Biochemist: The target is a thioredoxin-dependent peroxiredoxin from Pseudomonadota: MNVGDTIPDFTFTATNGLQAKLSDYRGQNVVLYFYPKDATPGCTTEGQNFRDAYPQFRNLNTQIFGVSRDSLKSHENFKAKQNFPFELITDSDEHLCQLFDVIKMKSMYGKQVRGIERSTFLIDAEGKLKKEWRKLSVKGHIDDVLSSLK

The starting antibody Fv, numbered sequentially along each chain, is: VH: EVQLVESGGGLVKPGGSLRLSCAASGFIFSDSRMNWVRQAPGKGLEWVGRILSGANNSPTDYAAPVKGRFTISRDDSKNTLYLQMNSLKSEDTAVYYCTTMILHESDDKFLDYWGQGTLVTVSS VL: QSVLTQPPSVSGAPGQRVTISCTGSSSNIGPDNYVYWYQQLPGTAPKLIIYGNDKRLSGVPDRFSASKSGPSASLAITGLQAEDEADYYCQSFDLSLDLRTVFGTGTKVTVL

The two are predicted to dock like this:
Amino acid sequence: MNVGDTIPDFTFTATNGLQAKLSDYRGQNVVLYFYPKDATPGCTTEGQNFRDAYPQFRNLNTQIFGVSRDSLKSHENFKAKQNFPFELITDSDEHLCQLFDVIKMKSMYGKQVRGIERSTFLIDAEGKLKKEWRKLSVKGHIDDVLSSLK
Amino acid sequence: EVQLVESGGGLVKPGGSLRLSCAASGFIFSDSRMNWVRQAPGKGLEWVGRILSGANNSPTDYAAPVKGRFTISRDDSKNTLYLQMNSLKSEDTAVYYCTTMILHESDDKFLDYWGQGTLVTVSS
Amino acid sequence: QSVLTQPPSVSGAPGQRVTISCTGSSSNIGPDNYVYWYQQLPGTAPKLIIYGNDKRLSGVPDRFSASKSGPSASLAITGLQAEDEADYYCQSFDLSLDLRTVFGTGTKVTVL
């Protein structure tokens, strides 16, 4: 999958009773940010940064979804505790992770672990991949994403 | 305000044809997926089929009993959903509803909308 | 093909509790599915009352509640009132069939 490609349509289940298809979001931009695990420090900071910028994203006709392999129950708790204004997608079967190729072997505290490599994908209003961020650092990331929408 | 208004129901003989319309207003119709649902008199709800948004070139899906006989289409310039029913059978007698389900992310509201229904009677 | 199974009818006296079961398969009632509940009063279109397994729409009395466990969902009405006499349908989306809509067989609630 390359920038400019049409993202294959997919179904997803998210917090707040949302069960939908990517194709339901034609007409607006979609930011999918993939993170390793709910309620961990980096994932919490990333979510908070997207939350705090959410009005700017909406002013740019852009919806945000966080994606991890955690359960819907875990996602509901994480969303509620952090007061996220956007929904969290459960990808417990790794279908989205495989589609976006975000499962990697990575070094954590000197160990090699299999998990989600923190990544973000900007999908335009026609459903095409506009930009991707892989191996990203949380610091400064939201400003980079906003700049790409302007 | 979201409104869905079905029309075009009536009496038709077996083997005949009928086209139903669903006039939509109060939302961005071209971005929505739409469904037809029917209910035979005294019976339960039965999904008939679905059409995806015009932005996705409007692919369709159908329940087995109607596949090959019914065609769902849309005219996004008129905000209108259609159901073309061919080779009608007595078991197609029902009230036909158009429906949509829209999540408005800005207010967290899950919005499920149904029309009032239009009656199709297939009888000799 | 998929249909969600409900009892044909349940009944109770005013003030009693009734429950309506809804049973499906793993592809339409499972960990990653939501169950919805509709009330259909006589002569009217169905009206959504519960979404997201257990969330009431605005204006729905709190005597209505719902839950999901395994391949089954349940709607409960406590403090049954005459106005609750209606047909009730569960609904889900089938994940194996590209979110195809699946309705329950329907349950008539009678208030004695």
């Amino acid at each position: 999958m390359n920038v400019g490609d049409t993202i294959p349509d997919f179904t997803f289940t998210a917090t707040n009773g949302l069960q939908a298809k990517l194709s339901d979001y034609r007409g607006q931009n979609v930011v999918l940010y993939f993170y390793p695990k709910d309620a961990t420090p980096g994932c919490t900071t990333e979510g908070q940064n997207f939350r705090d910028a959410y009005p700017q994203f909406r002013n740019l006709n852009t919806q945000i979804f966080g994606v991890s392999r955690d359960s819907l129950k875990s996602h509901e708790n994480f969303k509620a505790k952090q007061n996220f204004p956007f929904e969290l997608i459960t990808d417990s079967d790794e279908h989205l992770c495989q589609l976006f190729d975000v499962i990697k072997m990575k070094s954590m505290y000197g160990k090699q672990v299999r998990g989600i490599e923190r990544s973000t994908f900007l999908i335009d209003a026609e459903g095409k991949l506009k930009k991707e961020w892989r191996k990203l650092s949380v610091k400064g990331h939201i400003d980079d994403v906003l700049s790409s929408l302007k | 305000e979201v409104q869905l208004v079905e029309s075009g129901g009536g009496l038709v003989k077996p083997g005949g044809s009928l086209r139903l319309s669903c006039a939509a207003s109060g939302f961005i119709f071209s971005d929505s997926r739409m469904n037809w649902v029917r209910q035979a008199p005294g019976k339960g709800l039965e999904w008939v089929g679905r059409i995806l948004s015009g932005a996705n070139n409007s692919p369709t899906d159908y329940a087995a009993p109607v596949k090959g006989r019914f065609t769902i289409s849309r005219d996004d310039s008129k905000n209108t959903l259609y159901l073309q029913m061919n080779s009608l059978k007595s078991e197609d007698t029902a009230v036909y509803y158009c429906t949509t389900m829209i999540l408005h992310e800005s207010d967290d509201k899950f919005l499920d909308y149904w029309g009032q229904g239009t009656l199709v009677t297939v009888s000799s | 093909q998929s249909v969600l199974t409900q009892p044909p009818s349940v009944s109770g006296a005013p003030g009693q509790r009734v429950t309506i079961s809804c049973t499906g398969s793993s592809s339409n009632i499972g960990p990653d599915n939501y169950v919805y509940w509709y009330q259909q009063l006589p002569g009217t279109a169905p009206k959504l009352i519960i979404y997201g397994n257990d969330k009431r729409l605005s204006g729905v009395p709190d005597r209505f509640s719902a839950s999901k466990s395994g391949p089954s969902a349940s709607l409960a009405i406590t403090g049954l009132q005459a106005e609750d006499e209606a047909d009730y349908y569960c609904q889900s989306f089938d994940l194996s069939l590209d979110l195809r809509t699946v309705f329950g067989t329907g349950t008539k609630v009678t208030v004695l």

Structural biologist: All structures and effects of sequence changes here are computed predictions, not measurements.

Biochemist: How does VL L99F change predicted binding?

Structural biologist: It erodes it severely. Leu99 in CDR-L3 rests against target Thr11, Gln19 and Ala20. The variant has no reliable pose, so perhaps the larger ring fits poorly in this setting.

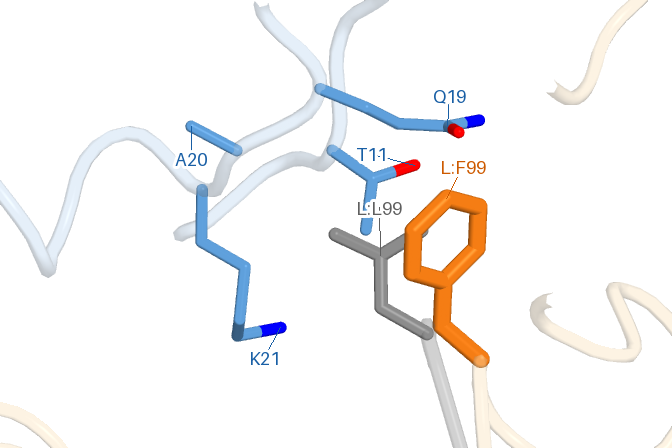
VL L99F overlaid on the template pose near target Thr11, Gln19, Ala20 and Lys21, with the old side chain gray, the new orange and the target blue. These views use one predicted model apiece and draw its polar contacts as dashes; a bond that most other predictions lack is treated as absent in the text.

Biochemist: Should VH R33I+N56Q+E105T with VL Y51T bind worse than the template?

Structural biologist: Yes, far worse, with no dependable pose predicted. Isoleucine cannot keep VH Arg33's salt bridge to target Asp24, and glutamine may disturb VH Asn56's hydrogen bonds to target Ser23 and Arg26. No single substitution can be blamed.

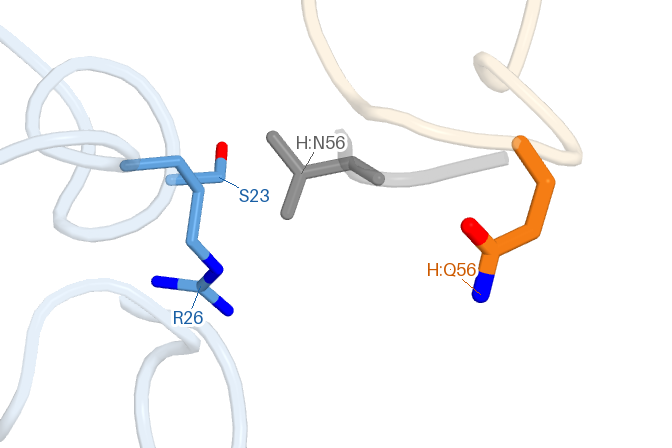
VH N56Q overlaid on the template pose, near target Ser23 and Arg26.

Biochemist: True or false: VH S106G would cost some binding.

Structural biologist: False; predicted binding improves, and this becomes the template. Ser106 in CDR-H3 has no stable contact and glycine only grazes target Gln63, but VH His104 now meets target Leu18 and VH Asp107 hydrogen-bonds to target Tyr54. Glycine's flexibility may let the loop settle.

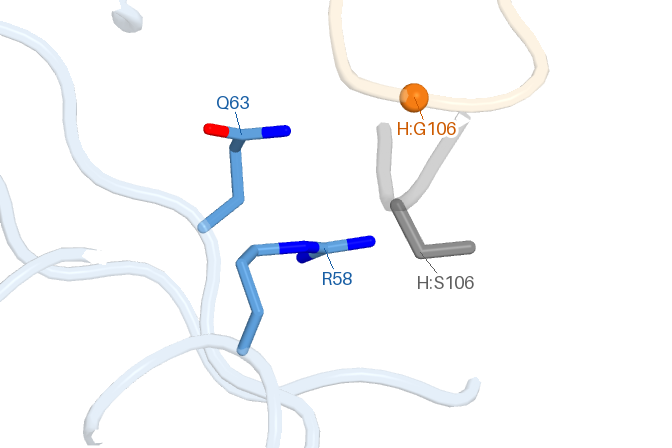
VH S106G near target Arg58 and Gln63, with the old binder overlaid.

Biochemist: Does VH L52P with VL D32Y+N33F+Y34Q make it stickier?

Structural biologist: No, much less sticky in the prediction, with no convincing pose. VL Tyr34 in CDR-L1 covers target Thr13, Gly17, Leu18, Gln19 and Leu72, a surface glutamine is unlikely to match. Proline could also distort CDR-H2.

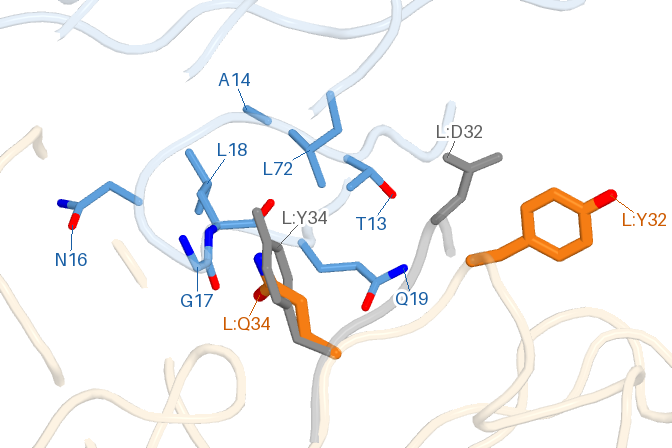
VL Y34Q+D32Y overlaid on the template pose, near target Thr13, Gly17, Leu18 and Gln19.

Biochemist: What would you anticipate from VH N56Y with VL K55R?

Structural biologist: A steep predicted decline. VH Tyr56 keeps the hydrogen bond to target Arg26, and VL Arg55 gains a salt bridge to target Glu76. However, VH His104 and Asp107 lose their contacts with target Leu18 and Tyr54, which may outweigh the gain.

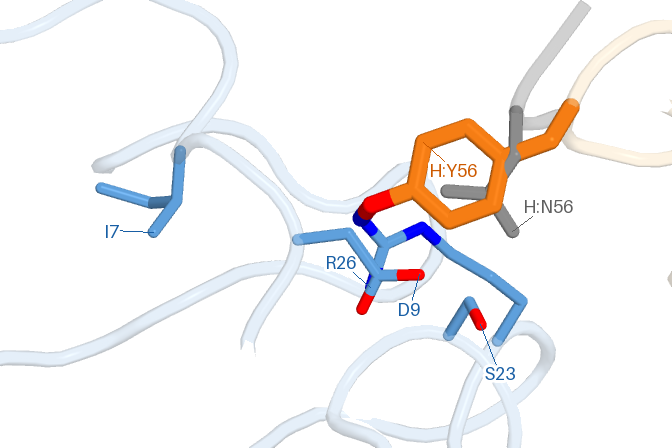
VH N56Y near target Asp9, Ser23 and Arg26.

Biochemist: What does VH L52I+H104W+D107F with VL Y34S do?

Structural biologist: It greatly weakens predicted binding. VH Trp104 touches more target surface, but His104's hydrogen bond to target Tyr25 disappears, as does VH Asp107's salt bridge to target Arg58. Small VL Ser34 retains only target Gln19, plausibly leaving the ring's patch uncovered.

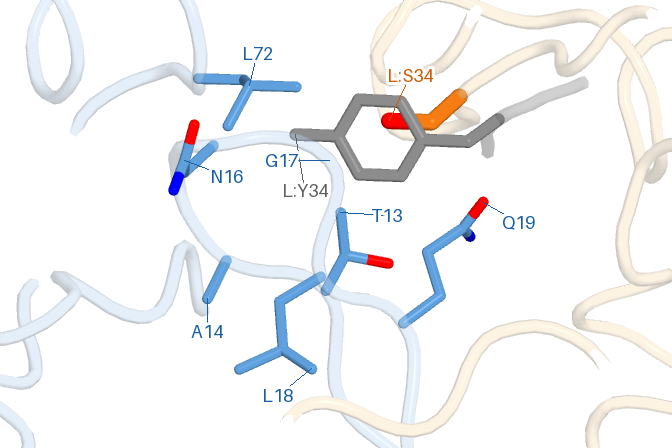
VL Y34S near target Thr13, Gly17, Leu18 and Gln19.

Biochemist: Should VL Y34F+L95V fall below the template?

Structural biologist: Yes, far below in predicted binding. Phe34 preserves the packing but loses the hydrogen bonds to the backbone of target Ala14 and Gly17. That suggests the hydroxyl matters here, although the marginal contact at VL Leu95 changes too.

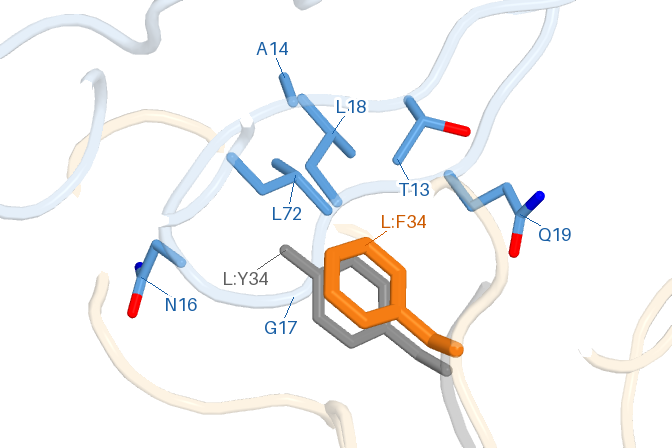
VL Y34F near target Ala14, Gly17 and Leu18.

Biochemist: True or false: VH R33N+N56D would sacrifice binding.

Structural biologist: True; the predicted loss is large, and the pose is uncertain. Aspartate at VH 56 might suit target Arg26, but neutral Asn33 cannot form the salt bridge to target Asp24, a likely cost.

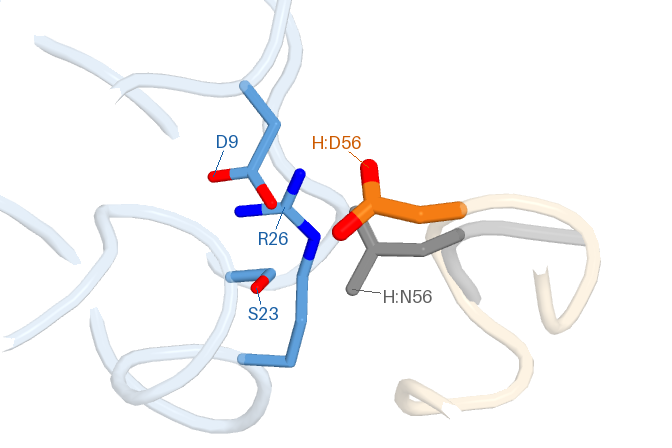
VH N56D overlaid on the template pose, near target Asp9, Ser23 and Arg26.

Biochemist: Is VH L52Y with VL G52R+L95E+L99Y any stickier?

Structural biologist: No, it is predicted to be far less sticky, without a trustworthy pose. Larger residues replace VH Leu52 against target Lys21, VL Gly52 beside target Gly17, and VL Leu99 against target Ala20. Crowding is possible, but the cause is unresolved.

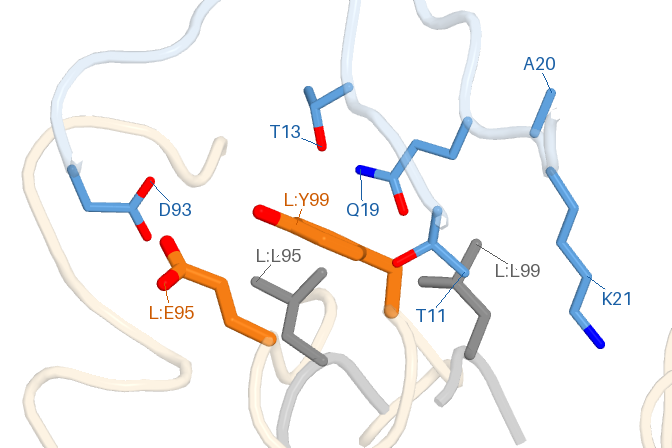
VL L99Y+L95E near target Thr11, Thr13, Gln19 and Ala20.

Biochemist: What would you expect from VL L95S+L99G?

Structural biologist: A large predicted decline, with no credible pose. Leu95 only brushes the target, so the likelier cost is removing the side chain that Leu99 lays against target Thr11, Gln19 and Ala20.

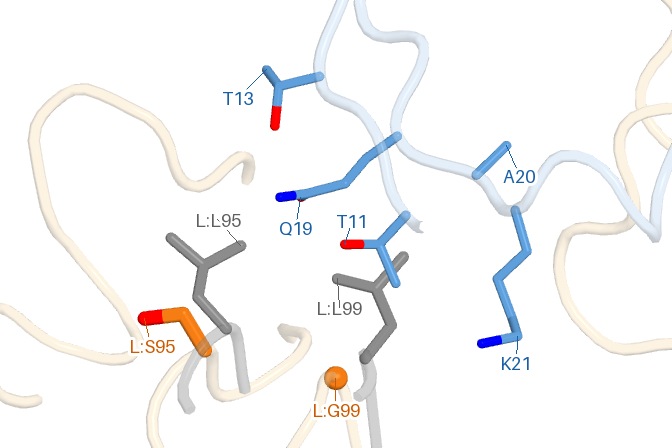
VL L99G+L95S overlaid on the template pose, near target Thr11, Gln19 and Ala20.

Biochemist: How does VH D31E+D107I affect binding?

Structural biologist: It lowers it in the prediction. Asp31 in CDR-H1 sits against target Arg26, which the longer glutamate merely skims. Ile107 gives up polar links to target Tyr54 and Arg58 with little in return, although VH Glu105 picks up Arg58.

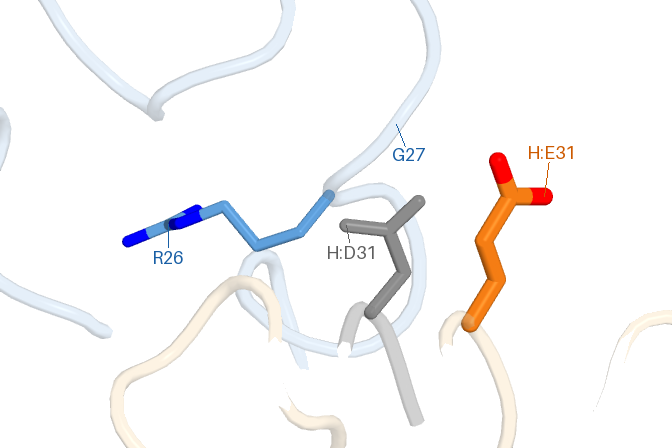
VH D31E near target Arg26 and Gly27.

Biochemist: Should VH D31N+E105D bind worse than the template?

Structural biologist: No, it should bind better, and it becomes the template. Asn31 stays against target Arg26, and neither residue at VH 105 has a lasting contact. The benefit may be indirect: VH Gly106 gains a backbone hydrogen bond to target Gln63, and VH Phe110 reaches target Gly17.

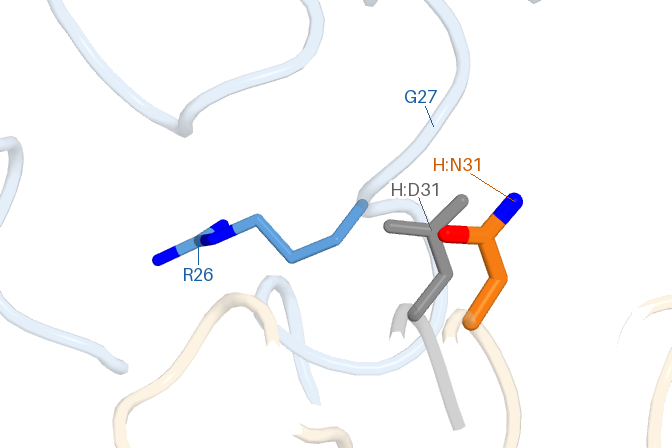
VH D31N near target Arg26 and Gly27.

Biochemist: True or false: VH H104P+D107Y with VL N33L+L99F would lose binding.

Structural biologist: False; predicted binding rises, giving a new template with a shifted pose. VH Tyr107 trades the salt bridge to target Arg58 for packing on target Tyr54 and Pro85, plus a backbone hydrogen bond to Pro85. VH Pro104 stays against target Leu18 and may stiffen the loop. VL Phe99, harmful alone earlier, now fits and also reaches target Lys21, so its effect seems to depend on context.

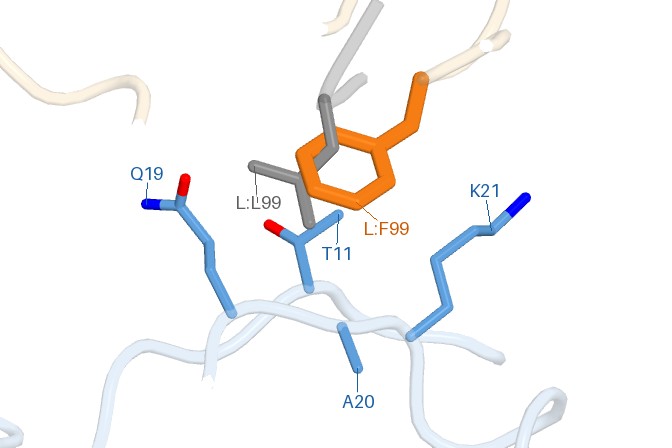
VL L99F near target Thr11, Gln19, Ala20 and Lys21.

Biochemist: Does VH G54A+A55L make it stickier?

Structural biologist: No, less sticky by prediction. Leu55 in CDR-H2 gains contact with target Arg26, but the pose moves. VH Asn31 loses its hydrogen bond to target Asn61, and VH Leu103 leaves target Asp24, perhaps because the bulkier loop displaces the antibody.

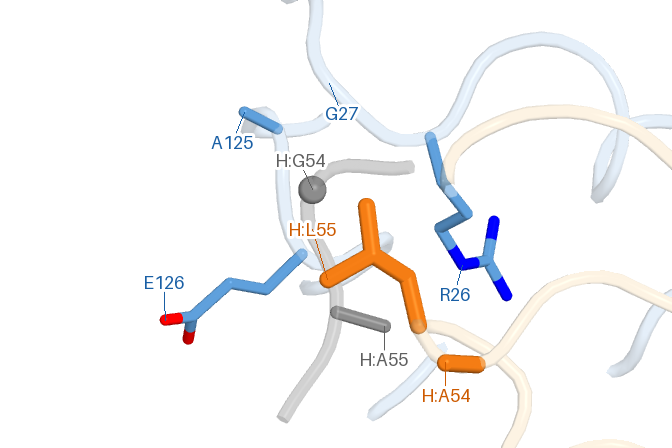
VH A55L+G54A near target Arg26, Gly27, Ala125 and Glu126.

Biochemist: What do you anticipate for VH S53D with VL K55R?

Structural biologist: A sharp predicted decline and a different pose. VL Lys55 lies against target Asn16 and Gly17, whereas arginine only grazes target Glu76. VH Asp53 loses serine's faint contact with target Arg26 and Gly27. Either could drive the rearrangement.

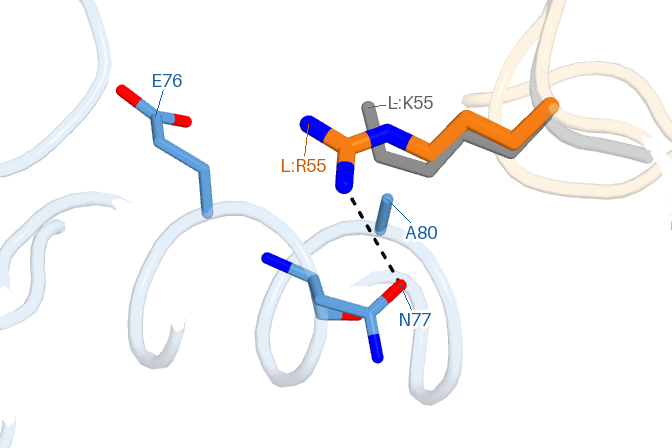
VL K55R near target Glu76, Asn77 and Ala80, with the old binder overlaid.

Biochemist: How does VH R50Q+Y107F with VL L33H+Y51L change binding?

Structural biologist: It reduces predicted binding. VH Phe107 keeps tyrosine's contacts, suggesting the ring is what counts there. Likelier costs are VL Tyr51's lost hydrogen bond to target Asn16 and VH Asn31's to target Asn61.

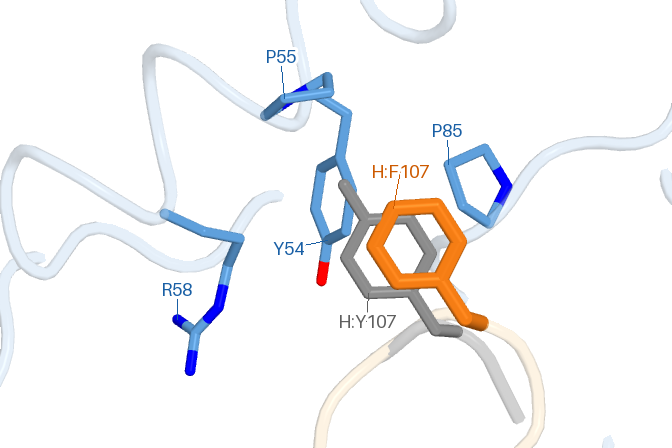
VH Y107F near target Tyr54, Arg58 and Pro85.

Biochemist: Which design is best overall?

Structural biologist: The one carrying VH D31N+H104P+E105D+S106G+D107Y and VL N33L+L99F. It has a confidently modelled interface and is predicted to bind far better than the start: VH: EVQLVESGGGLVKPGGSLRLSCAASGFIFSNSRMNWVRQAPGKGLEWVGRILSGANNSPTDYAAPVKGRFTISRDDSKNTLYLQMNSLKSEDTAVYYCTTMILPDGYDKFLDYWGQGTLVTVSS VL: QSVLTQPPSVSGAPGQRVTISCTGSSSNIGPDLYVYWYQQLPGTAPKLIIYGNDKRLSGVPDRFSASKSGPSASLAITGLQAEDEADYYCQSFDLSLDFRTVFGTGTKVTVL

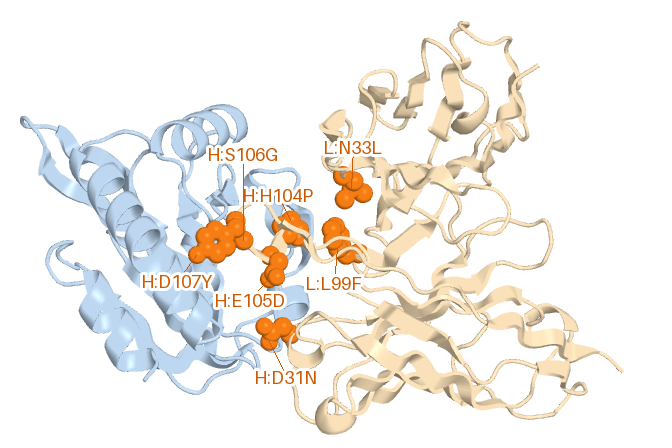
The final complex, with the target pale blue, the binder pale orange and the substituted side chains as orange spheres.

Biochemist: What does this target want from a binder?

Structural biologist: The predictions favor tyrosine at VL 34, covering target Thr13 and Gly17 through Gln19, with VL Tyr51 and Lys55 beside target Asn16. VL 99 needs a hydrophobic side chain against target Thr11, Gln19 and Ala20: leucine or, in the right context, phenylalanine. Charges pair VH Arg33 with target Asp24, VL Asp98 with target Lys21, and VH Asp105 and Asp108 with target Arg58 and Lys79.

CDR-H3 does best with Pro104, Gly106 and an aromatic residue at 107 facing target Tyr54 and Pro85, while VH Asn31 supplies a hydrogen bond to target Asn61. The predictions discourage replacing VH Arg33 or VL Tyr34, putting arginine at VL 55 and adding bulk to CDR-H2, though all of that evidence comes from combined substitutions.